The target is a DUF5606 domain-containing protein from Saprospiraceae, possibly just one domain of it: MKLDNVISVSGLSGLHKLIATRPNGLLIESFENGKRQFVSVRKHQFTPLVSIGIYTYTDVAALDDVLTKVDTSIAETPLPELNDKSENLRAWFKTIVADHDEDRVHINDIRKVIKWYTFLKQHAWEMINETEEVMPQPADAQPDATAEQPSEE

The starting minibinder has 71 residues: GFYEAVEEMARNGAPLDFIFIYVNEYFRLNPGISYEEQAERIEEVIRRLGLSEKEARAFRTLIKTLRRRAQ

In silico complex, binder last:
Amino acid sequence: MKLDNVISVSGLSGLHKLIATRPNGLLIESFENGKRQFVSVRKHQFTPLVSIGIYTYTDVAALDDVLTKVDTSIAETPLPELNDKSENLRAWFKTIVADHDEDRVHINDIRKVIKWYTFLKQHAWEMINETEEVMPQPADAQPDATAEQPSEE
Amino acid sequence: GFYEAVEEMARNGAPLDFIFIYVNEYFRLNPGISYEEQAERIEEVIRRLGLSEKEARAFRTLIKTLRRRAQ
Repeated sequence: MKLDNVISVSGLSGLHKLIATRPNGLLIESFENGKRQFVSVRKHQFTPLVSIGIYTYTDVAALDDVLTKVDTSIAETPLPELNDKSENLRAWFKTIVADHDEDRVHINDIRKVIKWYTFLKQHAWEMINETEEVMPQPADAQPDATAEQPSEE
Repeated sequence: GFYEAVEEMARNGAPLDFIFIYVNEYFRLNPGISYEEQAERIEEVIRRLGLSEKEARAFRTLIKTLRRRAQ
């Protein structure tokens, strides 16, 4: 599983595919309807899912590993209701990440994991589990194929 | 180059979440850079920007993922 181009954008619902970076923001695409829009760094905070770790008592579990565990466990341990009792949400999450740090991992973080799994399963599961990459054009922050490859140092 | 672009973004007041996205996208567009070298470059970004432990947390999560992919 690769979450490299999956982002959450403040003020927008759902998750988005990163299409291109630009000097002052991002071009993103809705997984739900394919609509592209520009989002400004001045108006939005961006949370790349690849940047998210779930605190454990000894280390950090990367979100992609956590979501993989949710999926492989779903037949035996179904998802709780999103607004279930906090104790039920935590008990469920202990079956996924047994050593999660209960002082740092809040109930709302557990709800986000459930929401993100449900969203990705419905809208993006094939893409994030794809094994072959398409070689994109160099990032001049445009979907235009005329851009040159980035220089290396 | 890569480090100059990252340092320029920081000097211009770009938020760290945007700098993180730029760094990750640079590696995605440059697949010839090995996962271990990507991780090493992110370590250098943390050092050059003088990031605190809290500020560097997202970058270190990505480093962990990249090093796991390199194995």

The binder meets the site mainly through two helices. On helix 2, Phe18, Phe20 and Ile21 cover a largely nonpolar target surface that includes Leu26, Val41, Phe46 and Pro48. On helix 4, Arg57 touches target Tyr55, while Lys64, Arg68 and Arg69 pair with target aspartates. Every structure and binding outcome here comes from computation, not from experiment. Each step modifies the best design so far, called the parent.

## Step 1: R69T

R69T leaves the binder with weaker predicted binding. Arg69, on helix 4, forms a salt bridge with target Asp4 and lies against target Lys2 despite their like charges. The short, neutral threonine keeps neither contact. Small gains elsewhere, including binder Arg28 against target Asp4, apparently cannot make up for the lost ion pair. The parent stays.

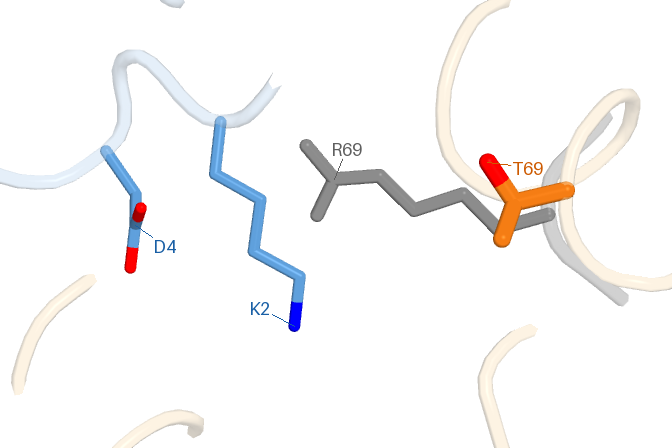
R69T near target Lys2 and Asp4, with the old side chain gray, the new one orange and target residues blue. Only one of the repeated predictions is pictured each time, with dashes for its possible hydrogen bonds; some don't hold up in repeat predictions, and the text doesn't count them.

## Step 2: P15M, I21L, E25M, R69H

This variant's predicted affinity sinks far below the parent's. In the parent, loop residue Pro15 touches target Val41, Ile21 sits on the nonpolar patch, Glu25 meets target Thr21, and Arg69 pairs with target Asp4. The variant has no reliable modelled placement, so the loss cannot be traced to any one replacement.

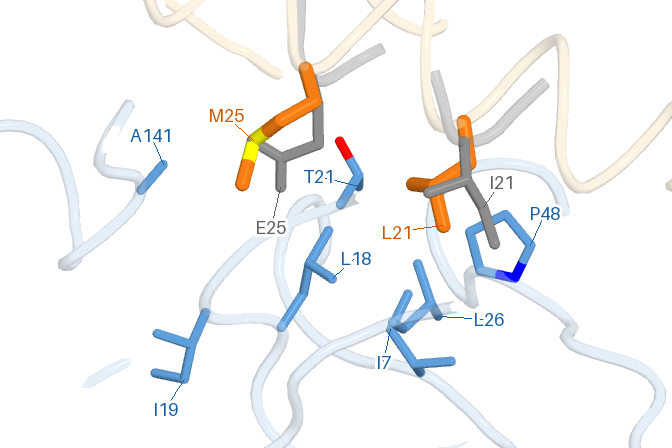
I21L and E25M with target Ile7, Leu18, Thr21, Leu26 and Pro48.

## Step 3: Y3K, F20H

The Y3K, F20H form is predicted to grip the target much less tightly. Position 3, on helix 1, makes no lasting contact either way. Phe20 lies on target Pro48, Val50 and Ser51; histidine adds a hydrogen bond to Ser51 but loses Val50. The binder shifts, and its Asn24 lets go of the backbone of target Asp4. A polar ring may suit this spot poorly, although Y3K could also affect the fold.

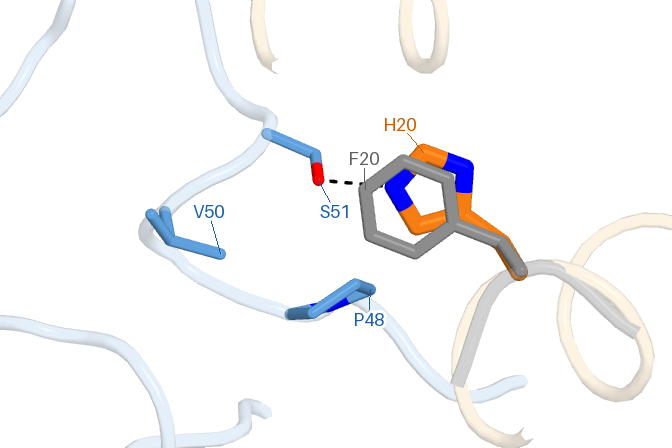
F20H beside target Pro48, Val50 and Ser51.

## Step 4: F20L, I21W, T61R, R69Y

The binder with these replacements is predicted to underperform the parent badly. Its position on the target is too uncertain to read contacts from. Tryptophan may crowd the space Ile21 fills against target Leu26, Phe46 and Pro48, and arginine is much larger than Thr61, which rests on target Ser51. Neither is tested separately.

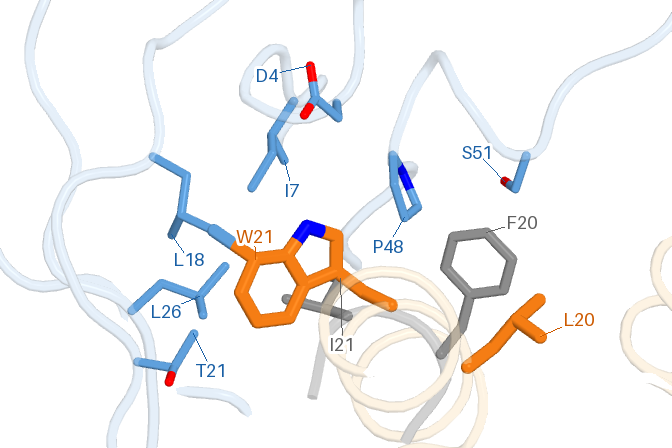
I21W and F20L among target Ile7, Leu18, Leu26, Pro48 and Ser51.

## Step 5: A58P

Applied to the parent, A58P favors binding in the prediction. Both alanine and proline only graze target Ser51 from helix 4, so local contacts do not explain the gain. Elsewhere, binder Phe18, Tyr26 and Asn30 pick up the target's tail at Ala145, Gln142 and Ala141, respectively, while Phe18 leaves target Pro23. Proline restricts the backbone and might subtly reposition the helix. A58P is carried forward.

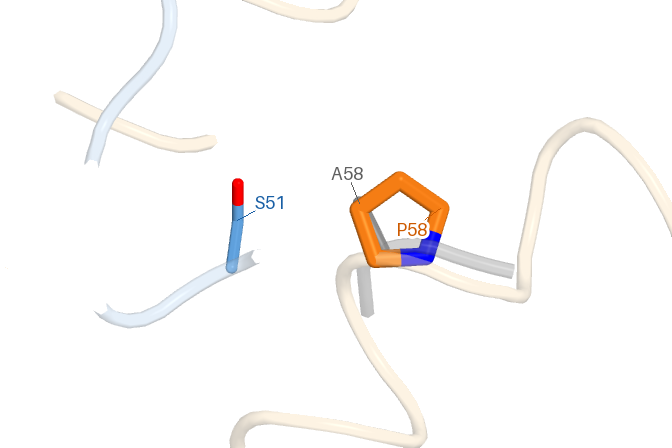
A58P next to target Ser51.

## Step 6: E25D, T65V

E25D with T65V yields a stronger predicted binder. Glu25 touches target Thr21 and Pro143; the shorter aspartate lies against target Leu18 and Thr21 and hydrogen-bonds to Thr21. Val65 on helix 4 remains, like the threonine, in only light contact around target Ala62 and Asp64.

The binder shifts, giving up tail contacts while its Asn24 gains a hydrogen bond to target Asp4. Better polar pairing along helix 2 is a plausible cause, but the replacements are not separated. Both join the parent.

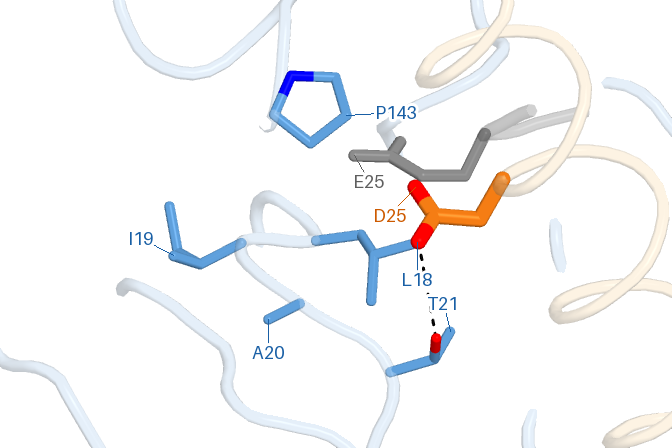
E25D beside target Leu18, Thr21 and Pro143.

## Step 7: F18D, R57I, P58V, K64L

Predicted affinity for this variant falls far below the parent's, and no dependable bound arrangement emerges. F18D puts a charge where an aromatic ring covers target Pro23, Gly25, Leu26, Val41 and Phe46. R57I and K64L remove the groups that bond to target Tyr55 and Asp59, and P58V discards the proline. Any of these could contribute.

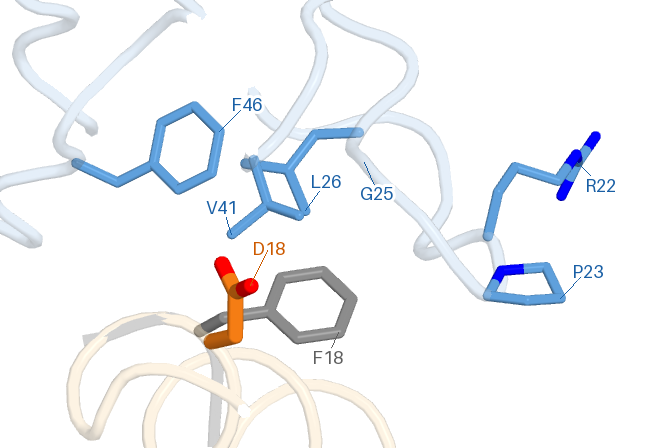
F18D near target Pro23, Leu26, Val41 and Phe46, with the variant laid onto the parent's pose.

## Step 8: G1R, D25N, Y26N, R69E

This form is expected to hold the target far less tightly. Binder positions 1 and 26 have no stable contact before or after. Asn25 still touches target Leu18 and Thr21 but lacks the aspartate's hydrogen bond, and Glu69 loses the salt bridge to target Asp4. As the binder shifts, Asn24 also loses its bond to that aspartate. The combined loss of polar anchors probably matters.

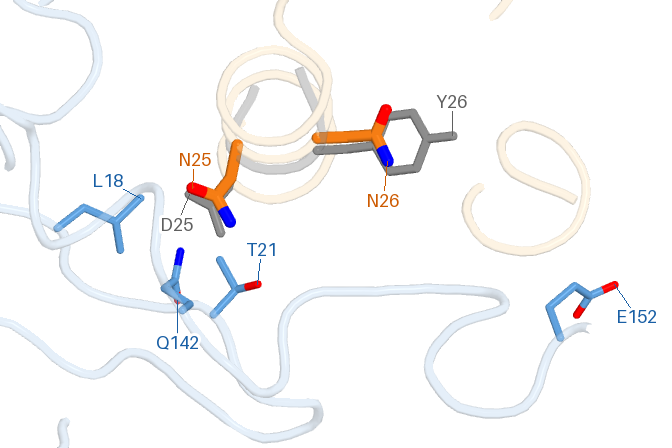
D25N and Y26N with target Leu18, Thr21, Gln142 and Glu152.

## Step 9: Y26R, R57L, V65K, R68H

The binder carrying this set trails the parent by a wide predicted margin. Lys65 forms salt bridges with target Asp64 and Asp65, the partners that position 68 abandons on becoming histidine. Leu57 still touches target Tyr55 but cannot hydrogen-bond to it, and Arg26 finds no partner. The binder shifts, and its Pro15 leaves target Val41. Moving the positive charge along the helix is evidently not enough in this combination.

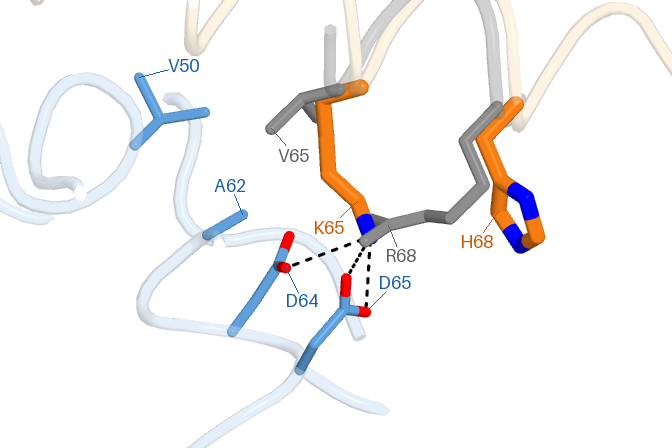
V65K and R68H near target Val50, Ala62, Asp64 and Asp65.

## Step 10: F20L, L62Y

Together, F20L and L62Y strongly disfavor predicted binding. Leu20 keeps target Pro48 but loses Val50 and Ser51. On helix 4, Tyr62 touches target Val50 just as the leucine does. In the shifted complex, Arg69 gains a salt bridge to target Asp64, while Asn24 loses its bond to target Asp4. Either the smaller side chain at 20 or the bulkier one at 62 could be responsible.

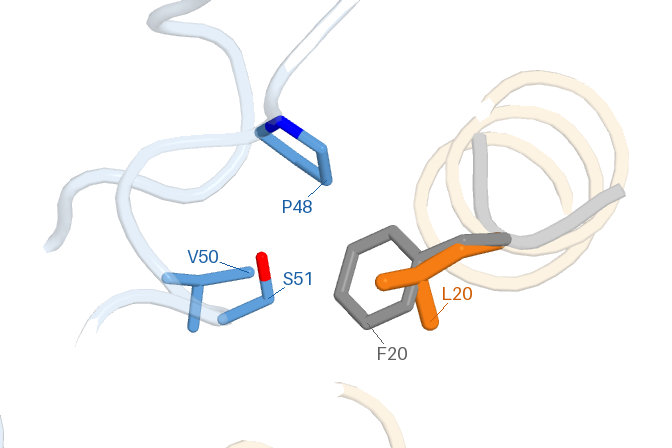
F20L beside target Pro48, Val50 and Ser51.

## Step 11: R69E

R69E alone makes a weaker predicted binder. Glutamate might look like a partner for target Lys2, but it makes no lasting contact. The salt bridge to target Asp4 disappears, as does the hydrogen bond from binder Asn24. Together with R69T, this suggests that reaching Asp4 outweighs repulsion from Lys2. The drop is smaller than in step 8, so the other replacements there probably added harm.

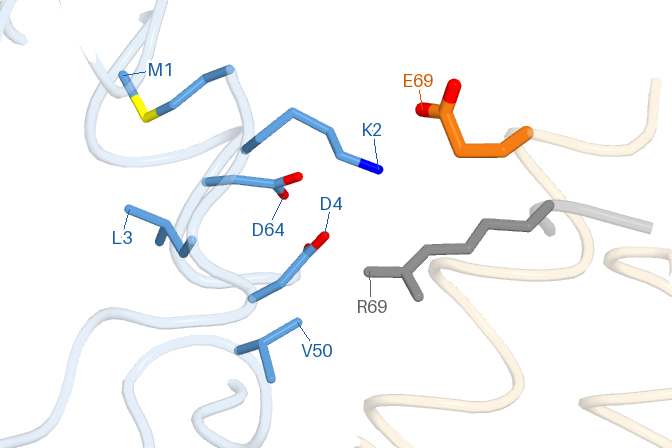
R69E near target Met1, Lys2, Leu3 and Asp4.

## Step 12: I21L, D25L, R57L, V65F

This variant's computed affinity lands well below the parent's, with the binder docked differently. Phe65 spreads across target Ser51 to Gly53 and Val60 to Ala62. However, Leu21 keeps only Phe46 and Pro48 on the target, losing Ile7, Leu18 and Leu26. Leu25 cannot hydrogen-bond to target Thr21, and Leu57 leaves target Tyr55. The new aromatic contacts seem to come at the expense of the established fit.

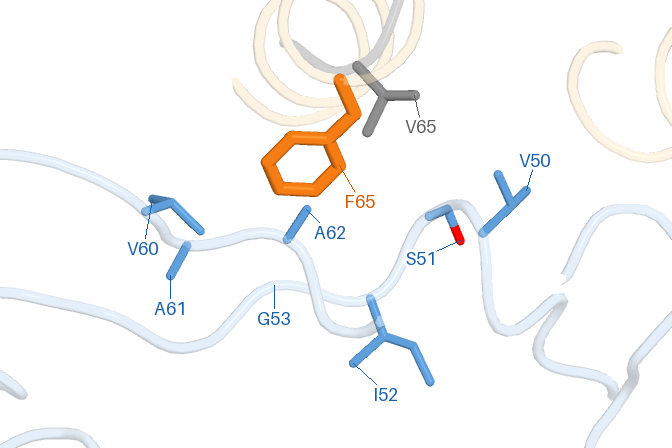
V65F against target Ser51, Ile52, Gly53, Val60 and Ala62.

## Step 13: D17V

The D17V form grips less tightly in the prediction. Asp17, on helix 2, hydrogen-bonds to the backbone of target Phe46. Valine touches Phe46 and Pro48, but its side chain cannot make that bond. The binder shifts and gains some contacts, yet Ile21 comes off those same target residues and Asn24 loses target Asp4. The polar group at 17 probably helps hold the helix in register.

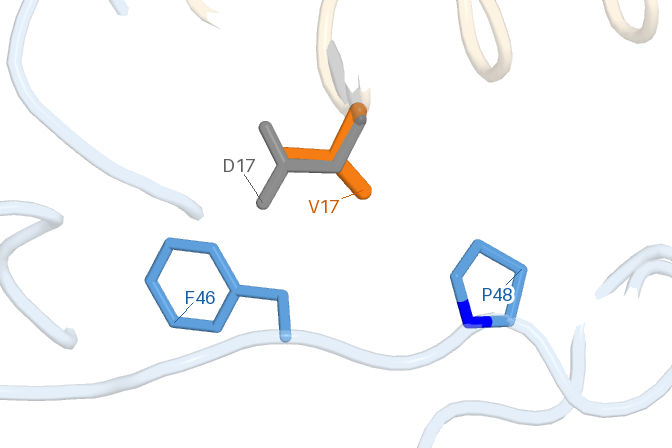
D17V beside target Phe46 and Pro48, with the parent laid onto the new pose.

## Step 14: D25M, Y35R

With D25M and Y35R, the binder is predicted to fall far short of the parent. Met25 retains contact with target Leu18 and Thr21 but not the hydrogen bond. On helix 3, Tyr35 brushes target Lys2 and Glu132, whereas arginine has no steady partner. Arg69 gains target Asp64 as the binder shifts. The missing bond to Thr21 echoes steps 8 and 12, though Y35R may share the blame.

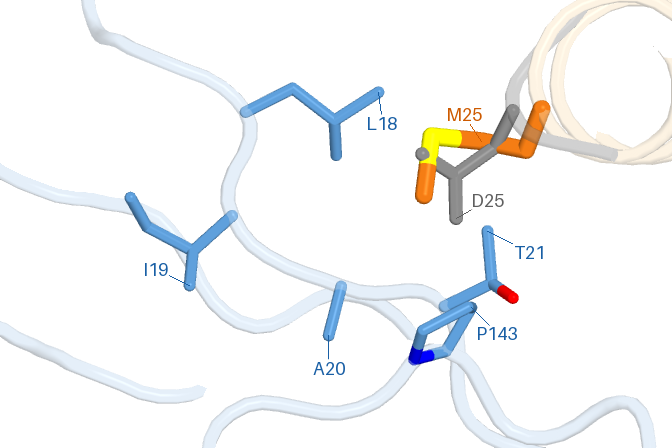
D25M with target Leu18, Ile19, Ala20 and Thr21.

## Step 15: D17N, F20L, R57F, T61V

Applied together, these replacements improve predicted binding. Asn17 preserves the hydrogen bond to the backbone of target Phe46 and now lies against Pro48. Leu20 touches target Pro48 and Ser51. Phe57 trades the hydrogen bond to target Tyr55 for nonpolar contact with Tyr55 and Val60. Val61 extends threonine's contact with target Ser51 to Ile52, Gly53 and Ala62.

Broader hydrophobic contact from helix 4 in the shifted complex is a likely explanation, although no replacement is isolated. F20L, present in the losses of steps 4 and 10, is at least tolerated here. The whole set is carried forward.

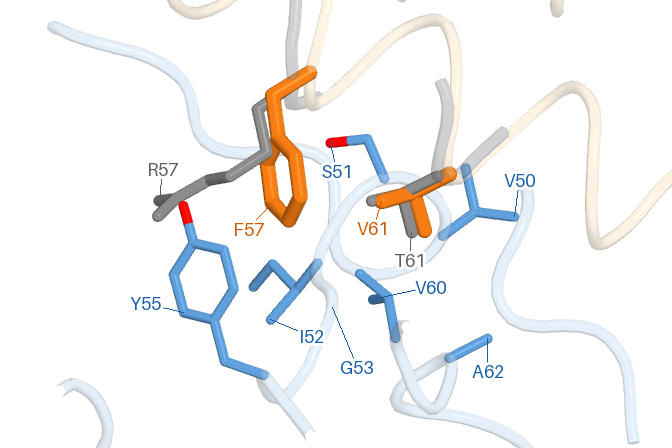
T61V and R57F against target Ser51, Ile52, Gly53, Tyr55, Val60 and Ala62.

## Step 16: F18D, I21R

F18D with I21R leaves a much weaker predicted binder. Asp18 loses all of the phenylalanine's contacts, and Arg21 retains only target Phe46. Binder Pro15 also leaves target Val41, while Asn17 and Leu20 leave target Pro48. Charged groups are costly to bury, which probably explains this retreat from the nonpolar patch.

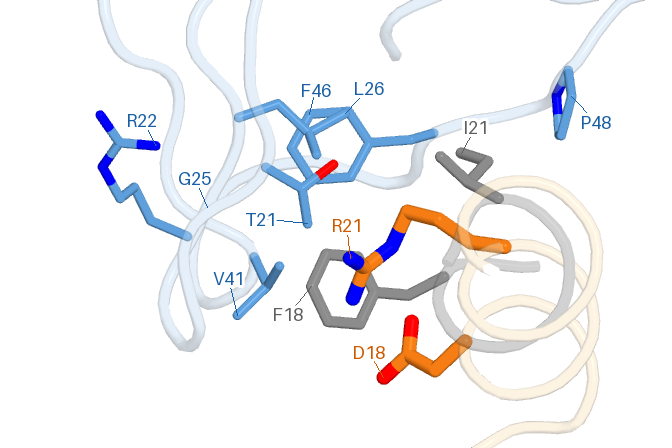
I21R and F18D near target Leu26, Val41, Phe46 and Pro48.

## Step 17: N17D, N30R, V61A, K64Q

Modelled affinity for this variant drops far below the parent's. Asp17 keeps the backbone hydrogen bond, and Arg30, in a loop, only skims target Pro143. Ala61 reaches just Ser51 on the target, giving up Ile52, Gly53 and Ala62. Gln64 bonds to the backbone of target Val60 but loses the salt bridge to Asp59. The losses on helix 4 are the likeliest causes.

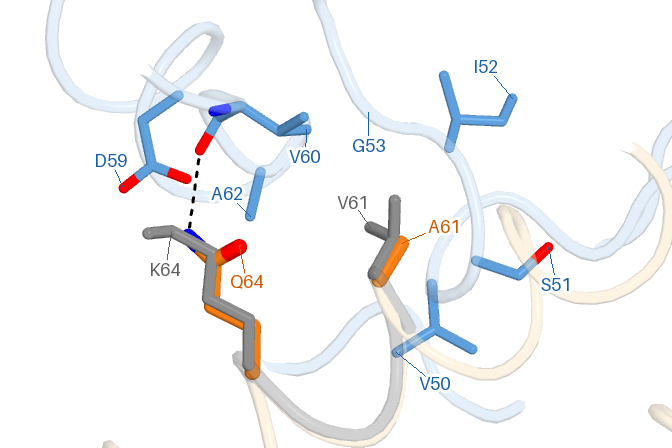
V61A and K64Q with target Ser51, Ile52, Asp59, Val60 and Ala62.

## Step 18: N30T

The N30T form is predicted to grip about as tightly as the parent. Neither side chain makes sustained contact from this loop, which fits the unchanged outcome despite a shift in placement. The parent keeps Asn30.

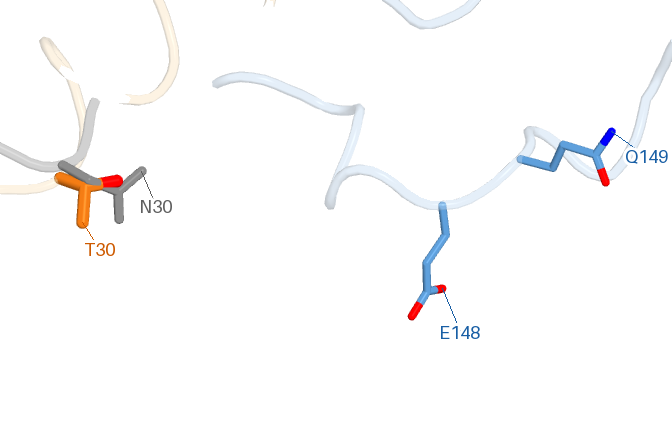
N30T with target Glu148 and Gln149.

## What the predictions favor

The best design is the one from step 15, carrying D17N, F20L, E25D, R57F, A58P, T61V and T65V. Its modelled interface is confident, and it is predicted to bind far better than the start: GFYEAVEEMARNGAPLNFILIYVNDYFRLNPGISYEEQAERIEEVIRRLGLSEKEAFPFRVLIKVLRRRAQ

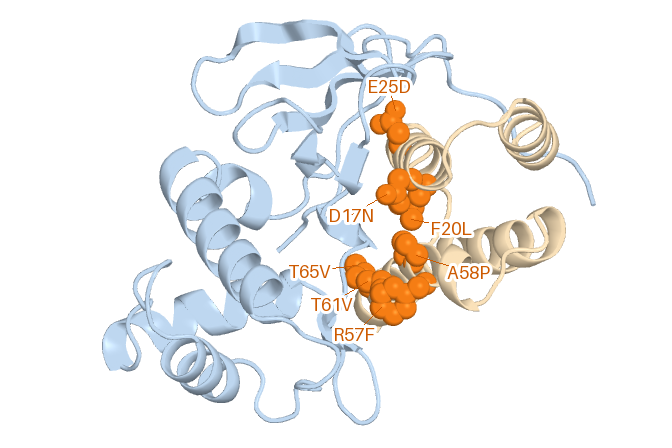
The final complex, with the target pale blue, the binder pale orange and side chains that differ from the start as orange spheres.

On helix 2, the predictions favor a hydrophobic center: binder Phe18 and Ile21 over target Leu26 and Phe46, with leucine or phenylalanine at 20 against target Pro48. Around it they favor short hydrogen-bonding side chains: asparagine or aspartate at 17 for the backbone of target Phe46, Asn24 for target Asp4, and Asp25 for target Thr21.

On helix 4, they favor Pro58, with nonpolar Phe57 and Val61 against target Tyr55, Val60 and Ile52. Beyond these, long positive side chains at 64, 68 and 69 meet target Asp59, Asp64, Asp65 and Asp4. Much of this rests on combined replacements; the clearest individual evidence concerns positions 17, 58 and 69.

The predictions argue against putting charges in the hydrophobic center, making 17 or 25 nonpolar, removing Arg69, or adding bulk that gains local contacts while displacing the rest of the binder.